The target is a DUF3887 domain-containing protein from Eubacteriales, possibly just one domain of it. Its site combines a helical face of aromatic and acidic residues, a strand with both charged and hydrophobic side chains, and a nearby loop.

Target sequence: MSEMLLNGMLFDDYLAKYEIFEKTTQFMMEYLKNWYDDDPEDFQKEMWADYRTVAETYQFKRKIAAFEKNYMYDTPLLCIAFSMDINDNEGNYVAIYTAIFDLNGNCIDDLLRK

Starting 72-residue minibinder: MSEEVREAMLYYAANRQRLLENGAEWRAFRRHLSRLIKKDPEVAAARKASSSYIGIWIRRRVLEKLIRIFLG

Co-folded model of the target and the binder:
């Protein structure tokens, strides 16, 4: 069976072309920074450290890249969900960050969960 | 629901396509809206009931649900 083409390219080629890992990392760090700036108490409750400690000592690893057809918007969307595990400096699981991209590599949504 | 939250939801609904095409504008908007929702107990409760997410920024998927609930 032929590999599925995503916007005319192989999935790995899409991820590299649009720099999905790099963009996800950038957006994740912006999310965390802005969260700490706006509500440092909530951040420290959920992430178990201040932003500086998280940014400097935590481990961020890619977990999943998934092609999805999303039915929750007015028009069903084809999108790519790219997830990053967030572990503390001892390797304990803390959270997972997911960025959602359209077929042209634009980030259209993101979320953080435990 | 506060008038500020209502106005922000109506703004999103009128500009949905542009906010899909411009991720930076979406992220700035959702930060503003999330702060407004935090001050609105009715909408904040509905947001919490709609998701188990831990971050303070509303995701687009949840906002679409809230618009159906409150703007009908």
């Amino acid at each position: 069976m032929s590999e599925m083409l995503l916007n005319g390219m192989l999935f790995d080629d899409y991820l590299a072309k649009y720099e999905i890992f790099e963009k996800t990392t950038q957006f994740m760090m912006e999310y965390l920074k802005n969260w700490y700036d706006d509500d440092p108490e909530d951040f420290q409750k959920e992430m178990w450290a201040d932003y500086r400690t998280v940014a400097e000592t935590y481990q961020f690893k890619r977990k999943i890249a998934a092609f999805e057809k999303n039915y929750m918007y007015d028009t069903p969307l084809l999108c790519i969900a790219f997830s990053m595990d967030i572990n503390d400096n001892e390797g304990n699981y803390v959270a997972i960050y997911t960025a959602i991209f359209d077929l042209n590599g634009n980030c259209i949504d993101d979320l953080l969960r435990k | 629901m506060s008038e500020e939250v209502r106005e922000a939801m109506l703004y999103y609904a009128a500009n949905r396509q542009r906010l899909l095409e411009n991720g930076a504008e979406w992220r700035a908007f959702r930060r503003h809206l999330s702060r407004l929702i935090k001050k609105d107990p009715e909408v904040a409760a509905a947001r919490k009931a709609s998701s188990s997410y831990i971050g303070i920024w509303i995701r687009r998927r949840v906002l679409e649900k809230l618009i159906r609930i409150f703007l009908g």

Every structure and change in binding here is predicted, and none has been measured. Target residues are labelled as such, and all others are the binder's. Initially, binder helix 2 lies against target Phe27, Tyr31 and Asn34, while the loop before helix 4 reaches target Trp35 and the strand around target Leu112.

The first mutant, Arg59Ser with Arg61Glu, is predicted to stabilize the complex greatly and becomes the running best. Loop residue 59 gives up its salt bridge to target Asp109, against which Trp26 now packs. In helix 4, Glu61 rests on target Met72 as the arginine did. A small serine may relieve crowding beside the strand, though neither mutation can be credited alone.

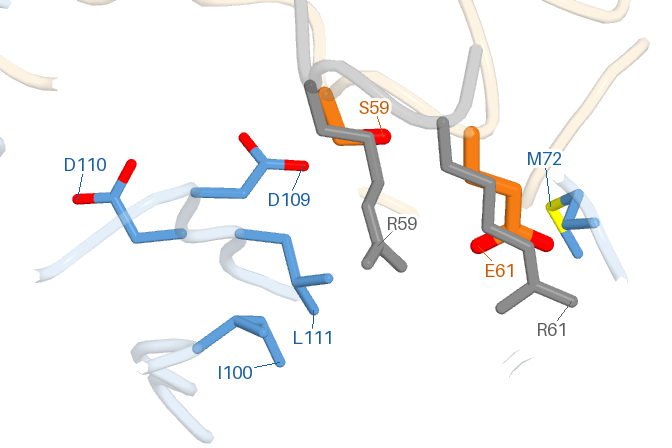
Arg59Ser and Arg61Glu near target Met72, Asp109 and Leu111, with old side chains gray, new ones orange and target residues blue. In every panel, a dashed line is a polar contact in that particular model; some don't hold up in repeat predictions, and the text doesn't count them.

Arg30His, Arg31Leu and Gly55Leu together are expected to hurt badly. The helix 2 arginines lose their salt bridges to target Asp110 and Asp38, although His30 still hydrogen-bonds to the former. In the loop, Leu55 meets target Leu111, and the binder shifts. Added hydrophobic contact seems a poor trade for charge pairing here.

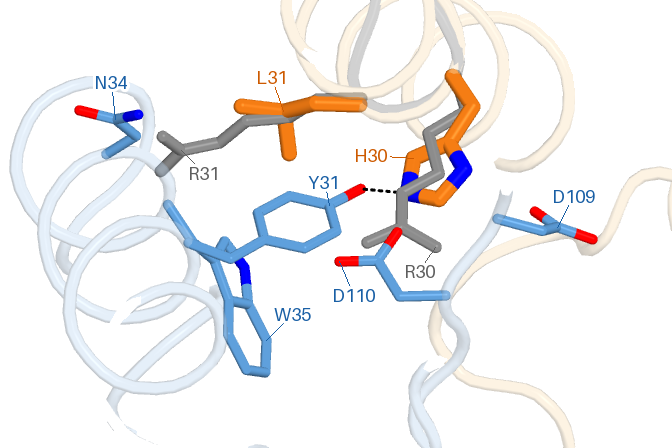
Arg31Leu and Arg30His near target Tyr31, Asn34 and Asp110, with the old binder overlaid on the new pose.

Combining Arg30Met, Ile54Asn and Arg60Asn is predicted to be very damaging. Neutral Met30 cannot pair with target Asp110. Ile54 had nestled against target Trp35, Glu46 and the strand's end, with a backbone hydrogen bond to target Leu112, which Asn54 only grazes. Asn60 preserves the arginine's contacts, so suspicion falls on the other two mutations.

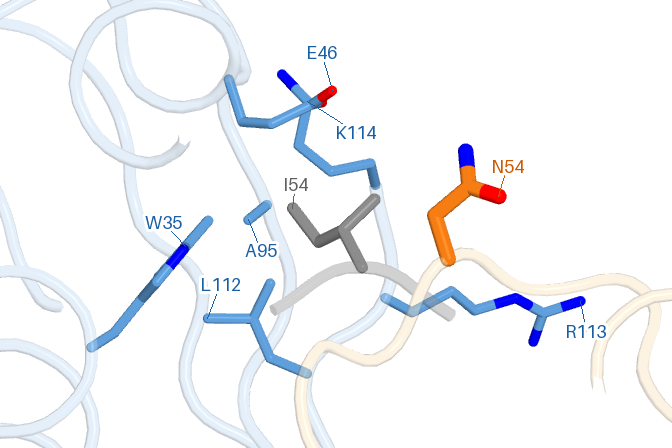
Ile54Asn beside target Trp35, Glu46 and Leu112.

Tyr12Arg plus Ile54Val is predicted to destabilize the complex strongly. Tyr12, in helix 1, had only a glancing contact with target Tyr73 to lose. Valine, though chemically close to isoleucine, gives up the packing and the backbone bond to target Leu112, which looks the likelier cause.

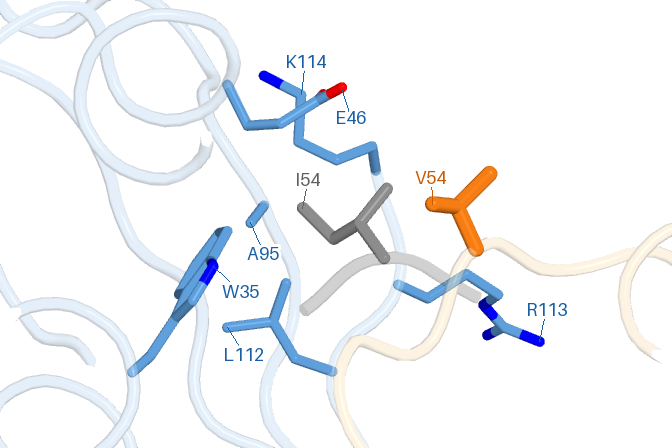
Ile54Val with target Trp35, Leu112, Arg113 and Lys114.

The mutant carrying Arg30Lys, Ile54Pro and Ile56Arg is expected to hurt. Lys30 pairs with target Asp109 and Asp110, and Arg56 stays on target Trp35 while reaching target Asp42. Proline, which has no backbone NH to donate, loses hold of the strand, and that may outweigh the new salt bridges.

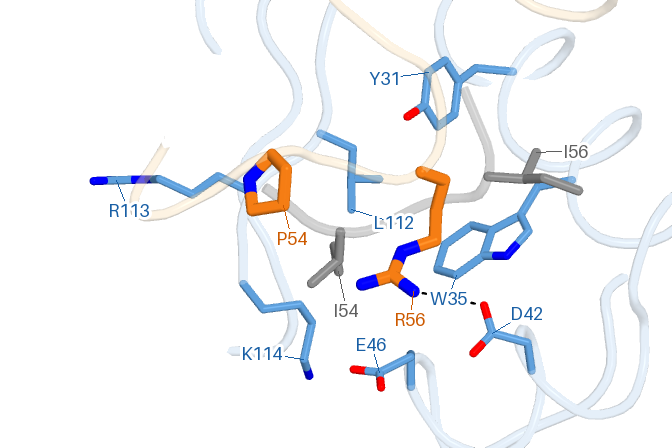
Ile56Arg and Ile54Pro among target Trp35, Asp42 and Leu112.

Tyr53Glu, Ile54Ala and Arg60His are predicted to be advantageous together, and all three enter the running best. Glu53 keeps the tyrosine's contact with target Leu111 but not with target Arg113, and His60 holds target Ile108 and Asp109 as before. Ala54 packs less widely than isoleucine yet retains the backbone bond to target Leu112, suggesting that backbone pairing matters more there than bulk. The contacts don't reveal the source of the gain.

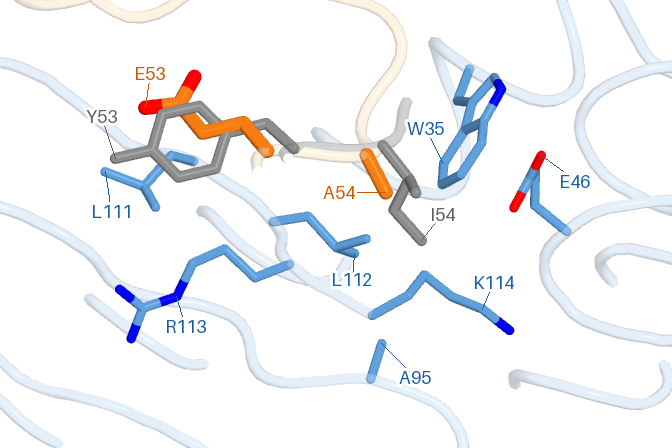
Ile54Ala and Tyr53Glu alongside target Leu111, Leu112 and Arg113.

Arg30Lys, Ile56Arg and His60Arg make a mutant predicted to destabilize the complex. Each position keeps its partners, and Arg60 adds target Tyr73. Elsewhere, Leu20 leaves that tyrosine and Ser59 leaves target Leu111, but these changes offer no clear explanation.

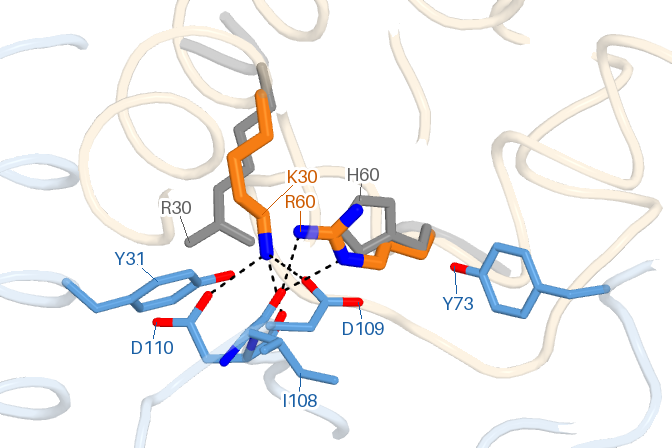
His60Arg and Arg30Lys near target Tyr73, Asp109 and Asp110.

With Glu53Tyr, Ser59Tyr and Glu61Phe, the prediction is severe damage. The tyrosines add contacts along the target strand, and Phe61 remains on target Met72. However, Ala54 loses its backbone bond to target Leu112, and Glu64 approaches the like-charged target Asp74. The bulky rings may be pushing the loop out of position.

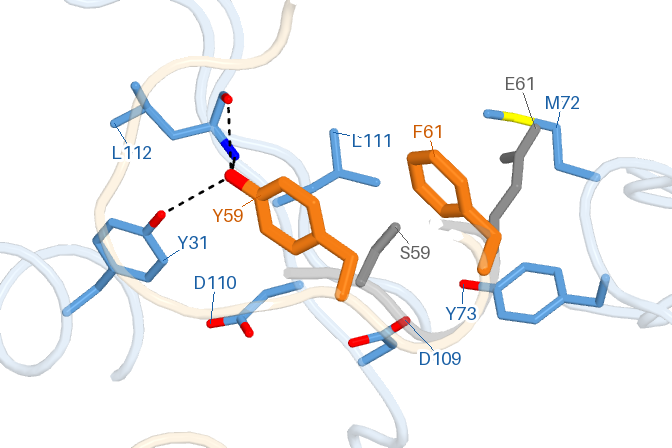
Ser59Tyr and Glu61Phe with target Met72, Asp110 and Leu111.

Pairing Arg35Asn with His60Tyr is expected to hurt. In helix 2, position 35 loses a faint contact with target Asp38. Tyr60 gains packing against target Tyr73 but lacks histidine's hydrogen bond to the backbone of target Ile108, and Arg27 comes off target Phe27. Either mutation could be responsible.

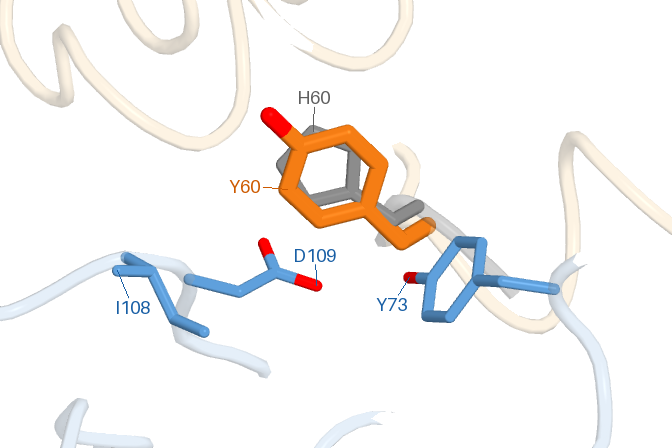
His60Tyr beside target Tyr73, Ile108 and Asp109.

Trp26Ile, Gly55Ile and His60Arg are predicted to destabilize the complex sharply. Trp26, in helix 2, had both touched and hydrogen-bonded to target Asp109, and isoleucine does neither. Arg60 picks up target Tyr73 but loses the bond to target Ile108. Ile55 lies against target Leu112 and Lys114 while Ala54 loses its backbone pairing, hinting that a side chain at 55 rearranges the loop.

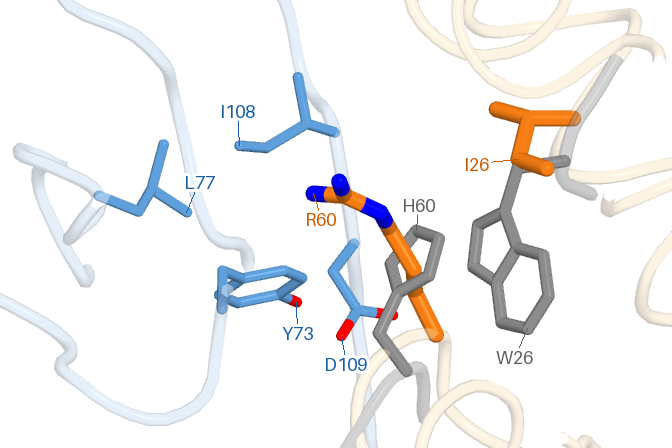
His60Arg and Trp26Ile near target Tyr73, Ile108 and Asp109.

For Ala54Gln, Gly55Ile and Glu61Tyr, heavy damage is predicted. Tyr61 stays on target Met72 and Ile55 finds some packing, but neither 54 nor 55 now bonds to the backbone of target Leu112. Glu53 and Ser59 also leave target Leu111, so the loop appears to sit poorly on the strand.

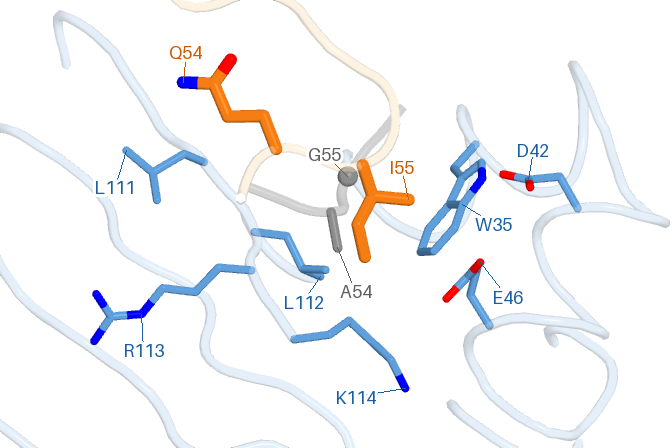
Ala54Gln and Gly55Ile with target Leu111, Leu112 and Lys114.

Lys38Asn with Glu53Asp is predicted to be damaging. Helix 2 loses its salt bridge to target Asp39, while the shorter Asp53 exchanges packing against target Leu111 for a salt bridge to target Arg113. The new charge pair apparently does not cover the losses.

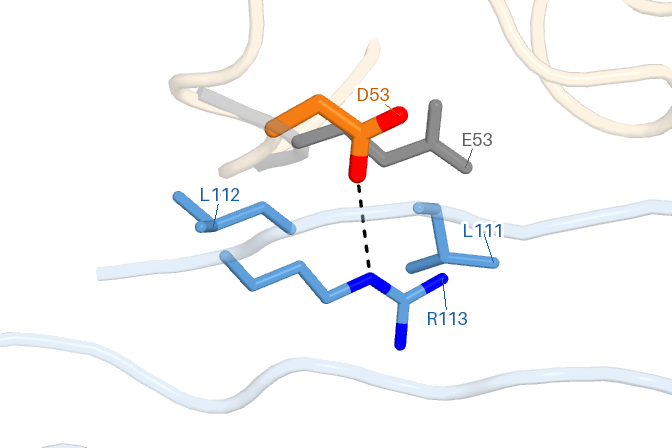
Glu53Asp next to target Leu111, Leu112 and Arg113.

Trp57Leu alone is predicted to stabilize the complex substantially, and it joins the running best. The loop tryptophan had spread across target Tyr31, Asn34 and Trp35. Leucine concentrates on target Tyr31, adding a hydrogen bond from its own backbone. Arg30 now also touches that tyrosine, and Arg31 hydrogen-bonds to target Asn34, so removing the large ring probably lets helix 2 settle better.

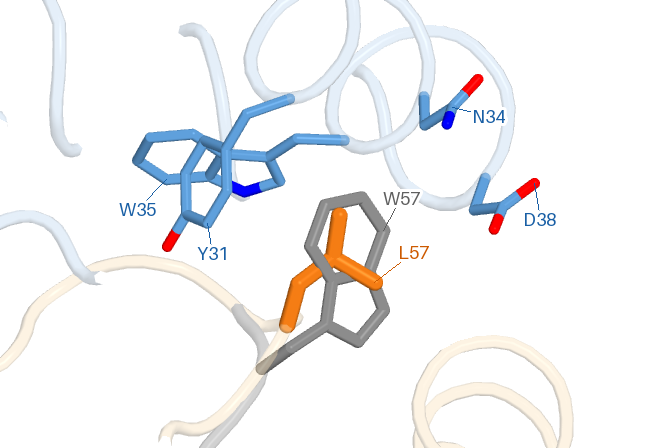
Trp57Leu against target Tyr31, Asn34 and Trp35.

Gly55Lys is expected to hurt a great deal. The glycine skimmed target Tyr31, Trp35 and Leu112, whereas lysine finds no lasting partner, and Arg30 loses its hold on target Tyr31 and Asp109. This single mutation supports the idea that the loop needs glycine's small size or backbone freedom.

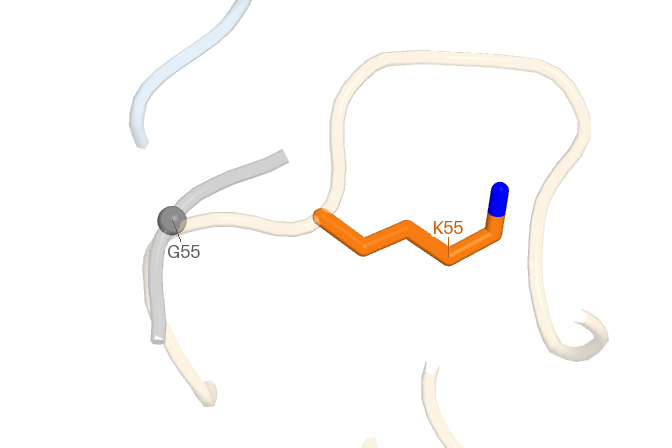
Gly55Lys, with the old binder overlaid on the new pose.

Glu53Gln is predicted to be tolerated, with essentially no change, so the running best keeps Glu53. Glutamine maintains the packing against target Leu111 and also touches target Arg113. A negative charge seems unnecessary here.

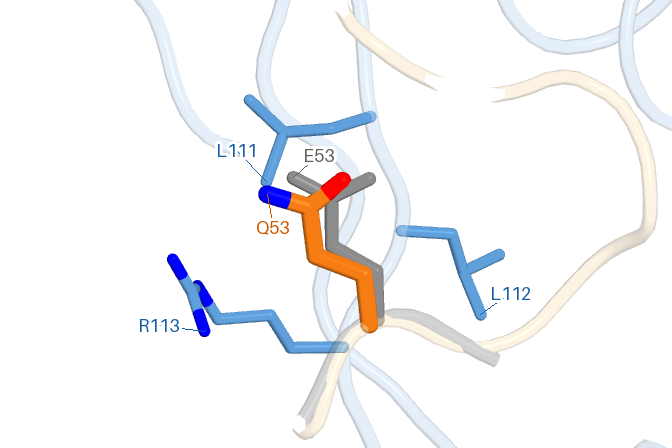
Glu53Gln beside target Leu111, Leu112 and Arg113.

Arg30Gly and His60Asn are jointly predicted to be highly damaging. Glycine removes everything Arg30 did with target Tyr31, Asp109 and Asp110, and may loosen helix 2, where Arg31 also loses its bonds to target Asn34 and Asp38. Asn60 holds target Asp109 but no longer reaches target Tyr73.

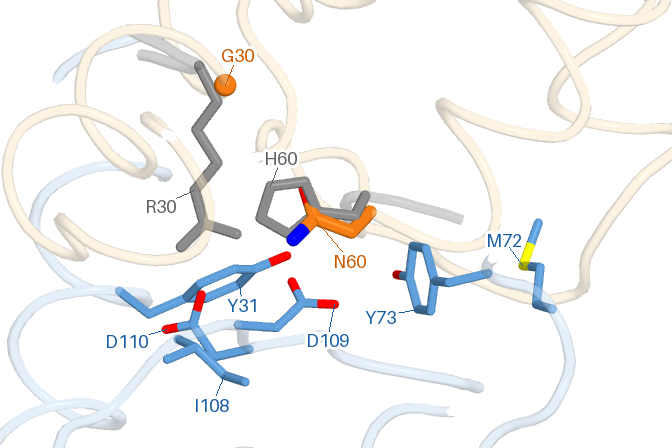
His60Asn and Arg30Gly among target Tyr31, Tyr73, Asp109 and Asp110.

Ile56His with His60Tyr is predicted to destabilize the complex severely. His56 stays on target Trp35 and adds a hydrogen bond to target Asp38, while Tyr60 gains contact with target Met72. Meanwhile Trp26 loses its bond to target Asp109 and Arg30 leaves target Tyr31, so the local gains may come at the expense of helix 2.

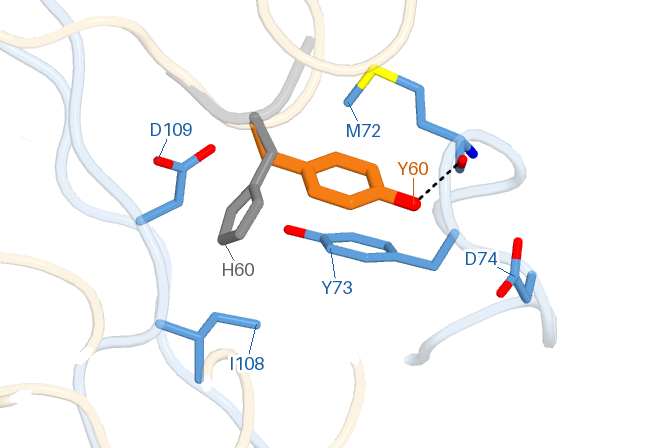
His60Tyr near target Met72, Tyr73 and Asp109.

On its own, Lys38His is expected to hurt. A hydrogen bond to the backbone of target Asp38 gives way to one with target Asp39, and Arg30 slips off target Tyr31. A long, positive lysine plausibly suits this acidic patch better than a mostly neutral histidine.

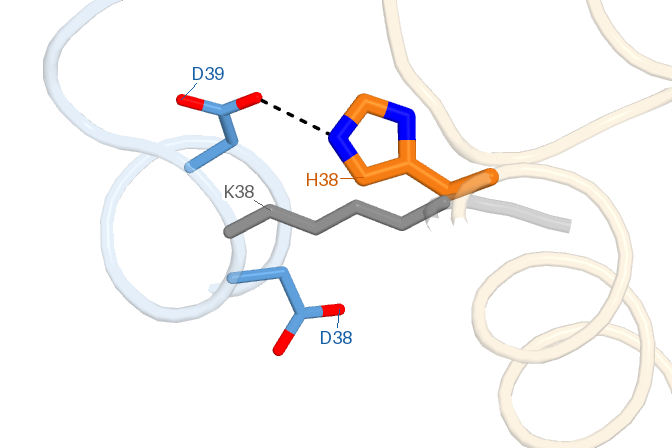
Lys38His with target Asp38 and Asp39.

The best design overall carries Tyr53Glu, Ile54Ala, Trp57Leu, Arg59Ser, Arg60His and Arg61Glu. It is predicted to form a far more stable complex than the start, with a confidently modelled interface.

Final sequence: MSEEVREAMLYYAANRQRLLENGAEWRAFRRHLSRLIKKDPEVAAARKASSSEAGILISHEVLEKLIRIFLG

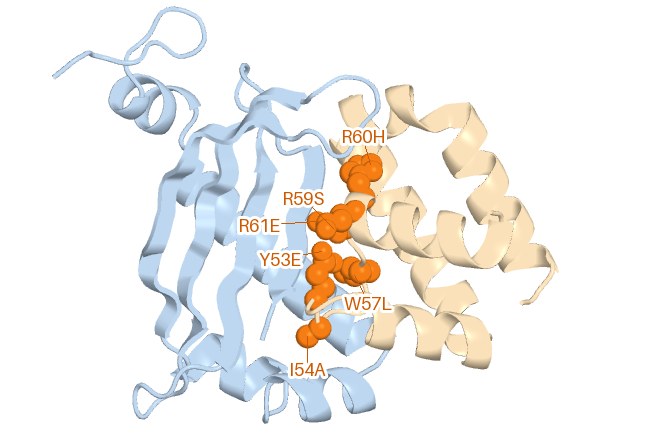
The whole final complex, with the target pale blue, the binder pale orange and side chains that differ from the start as orange spheres.

Against this target, the predictions favor a positively charged helix 2. Arg30 pairs with target Asp109 and Asp110, Arg31 and Lys38 engage target Asp38, and Trp26 adds a hydrogen bond to target Asp109. In the loop, they favor Ala54 paired by its backbone with target Leu112, glycine at 55, and aliphatic side chains at 56 and 57 against target Trp35 and Tyr31. Position 53 takes glutamate or glutamine over target Leu111. Small Ser59, His60 by target Tyr73 and Asp109, and Glu61 by target Met72 and Arg113 complete the interface, though their support comes only from combined mutations.

The predictions argue most directly against tryptophan at 57, lysine at 55 and histidine at 38. More tentatively, they disfavor any side chain at 55, removing positive charge from helix 2, large aromatics at 59 to 61, and changes that pull the backbone of residue 54 off the target strand.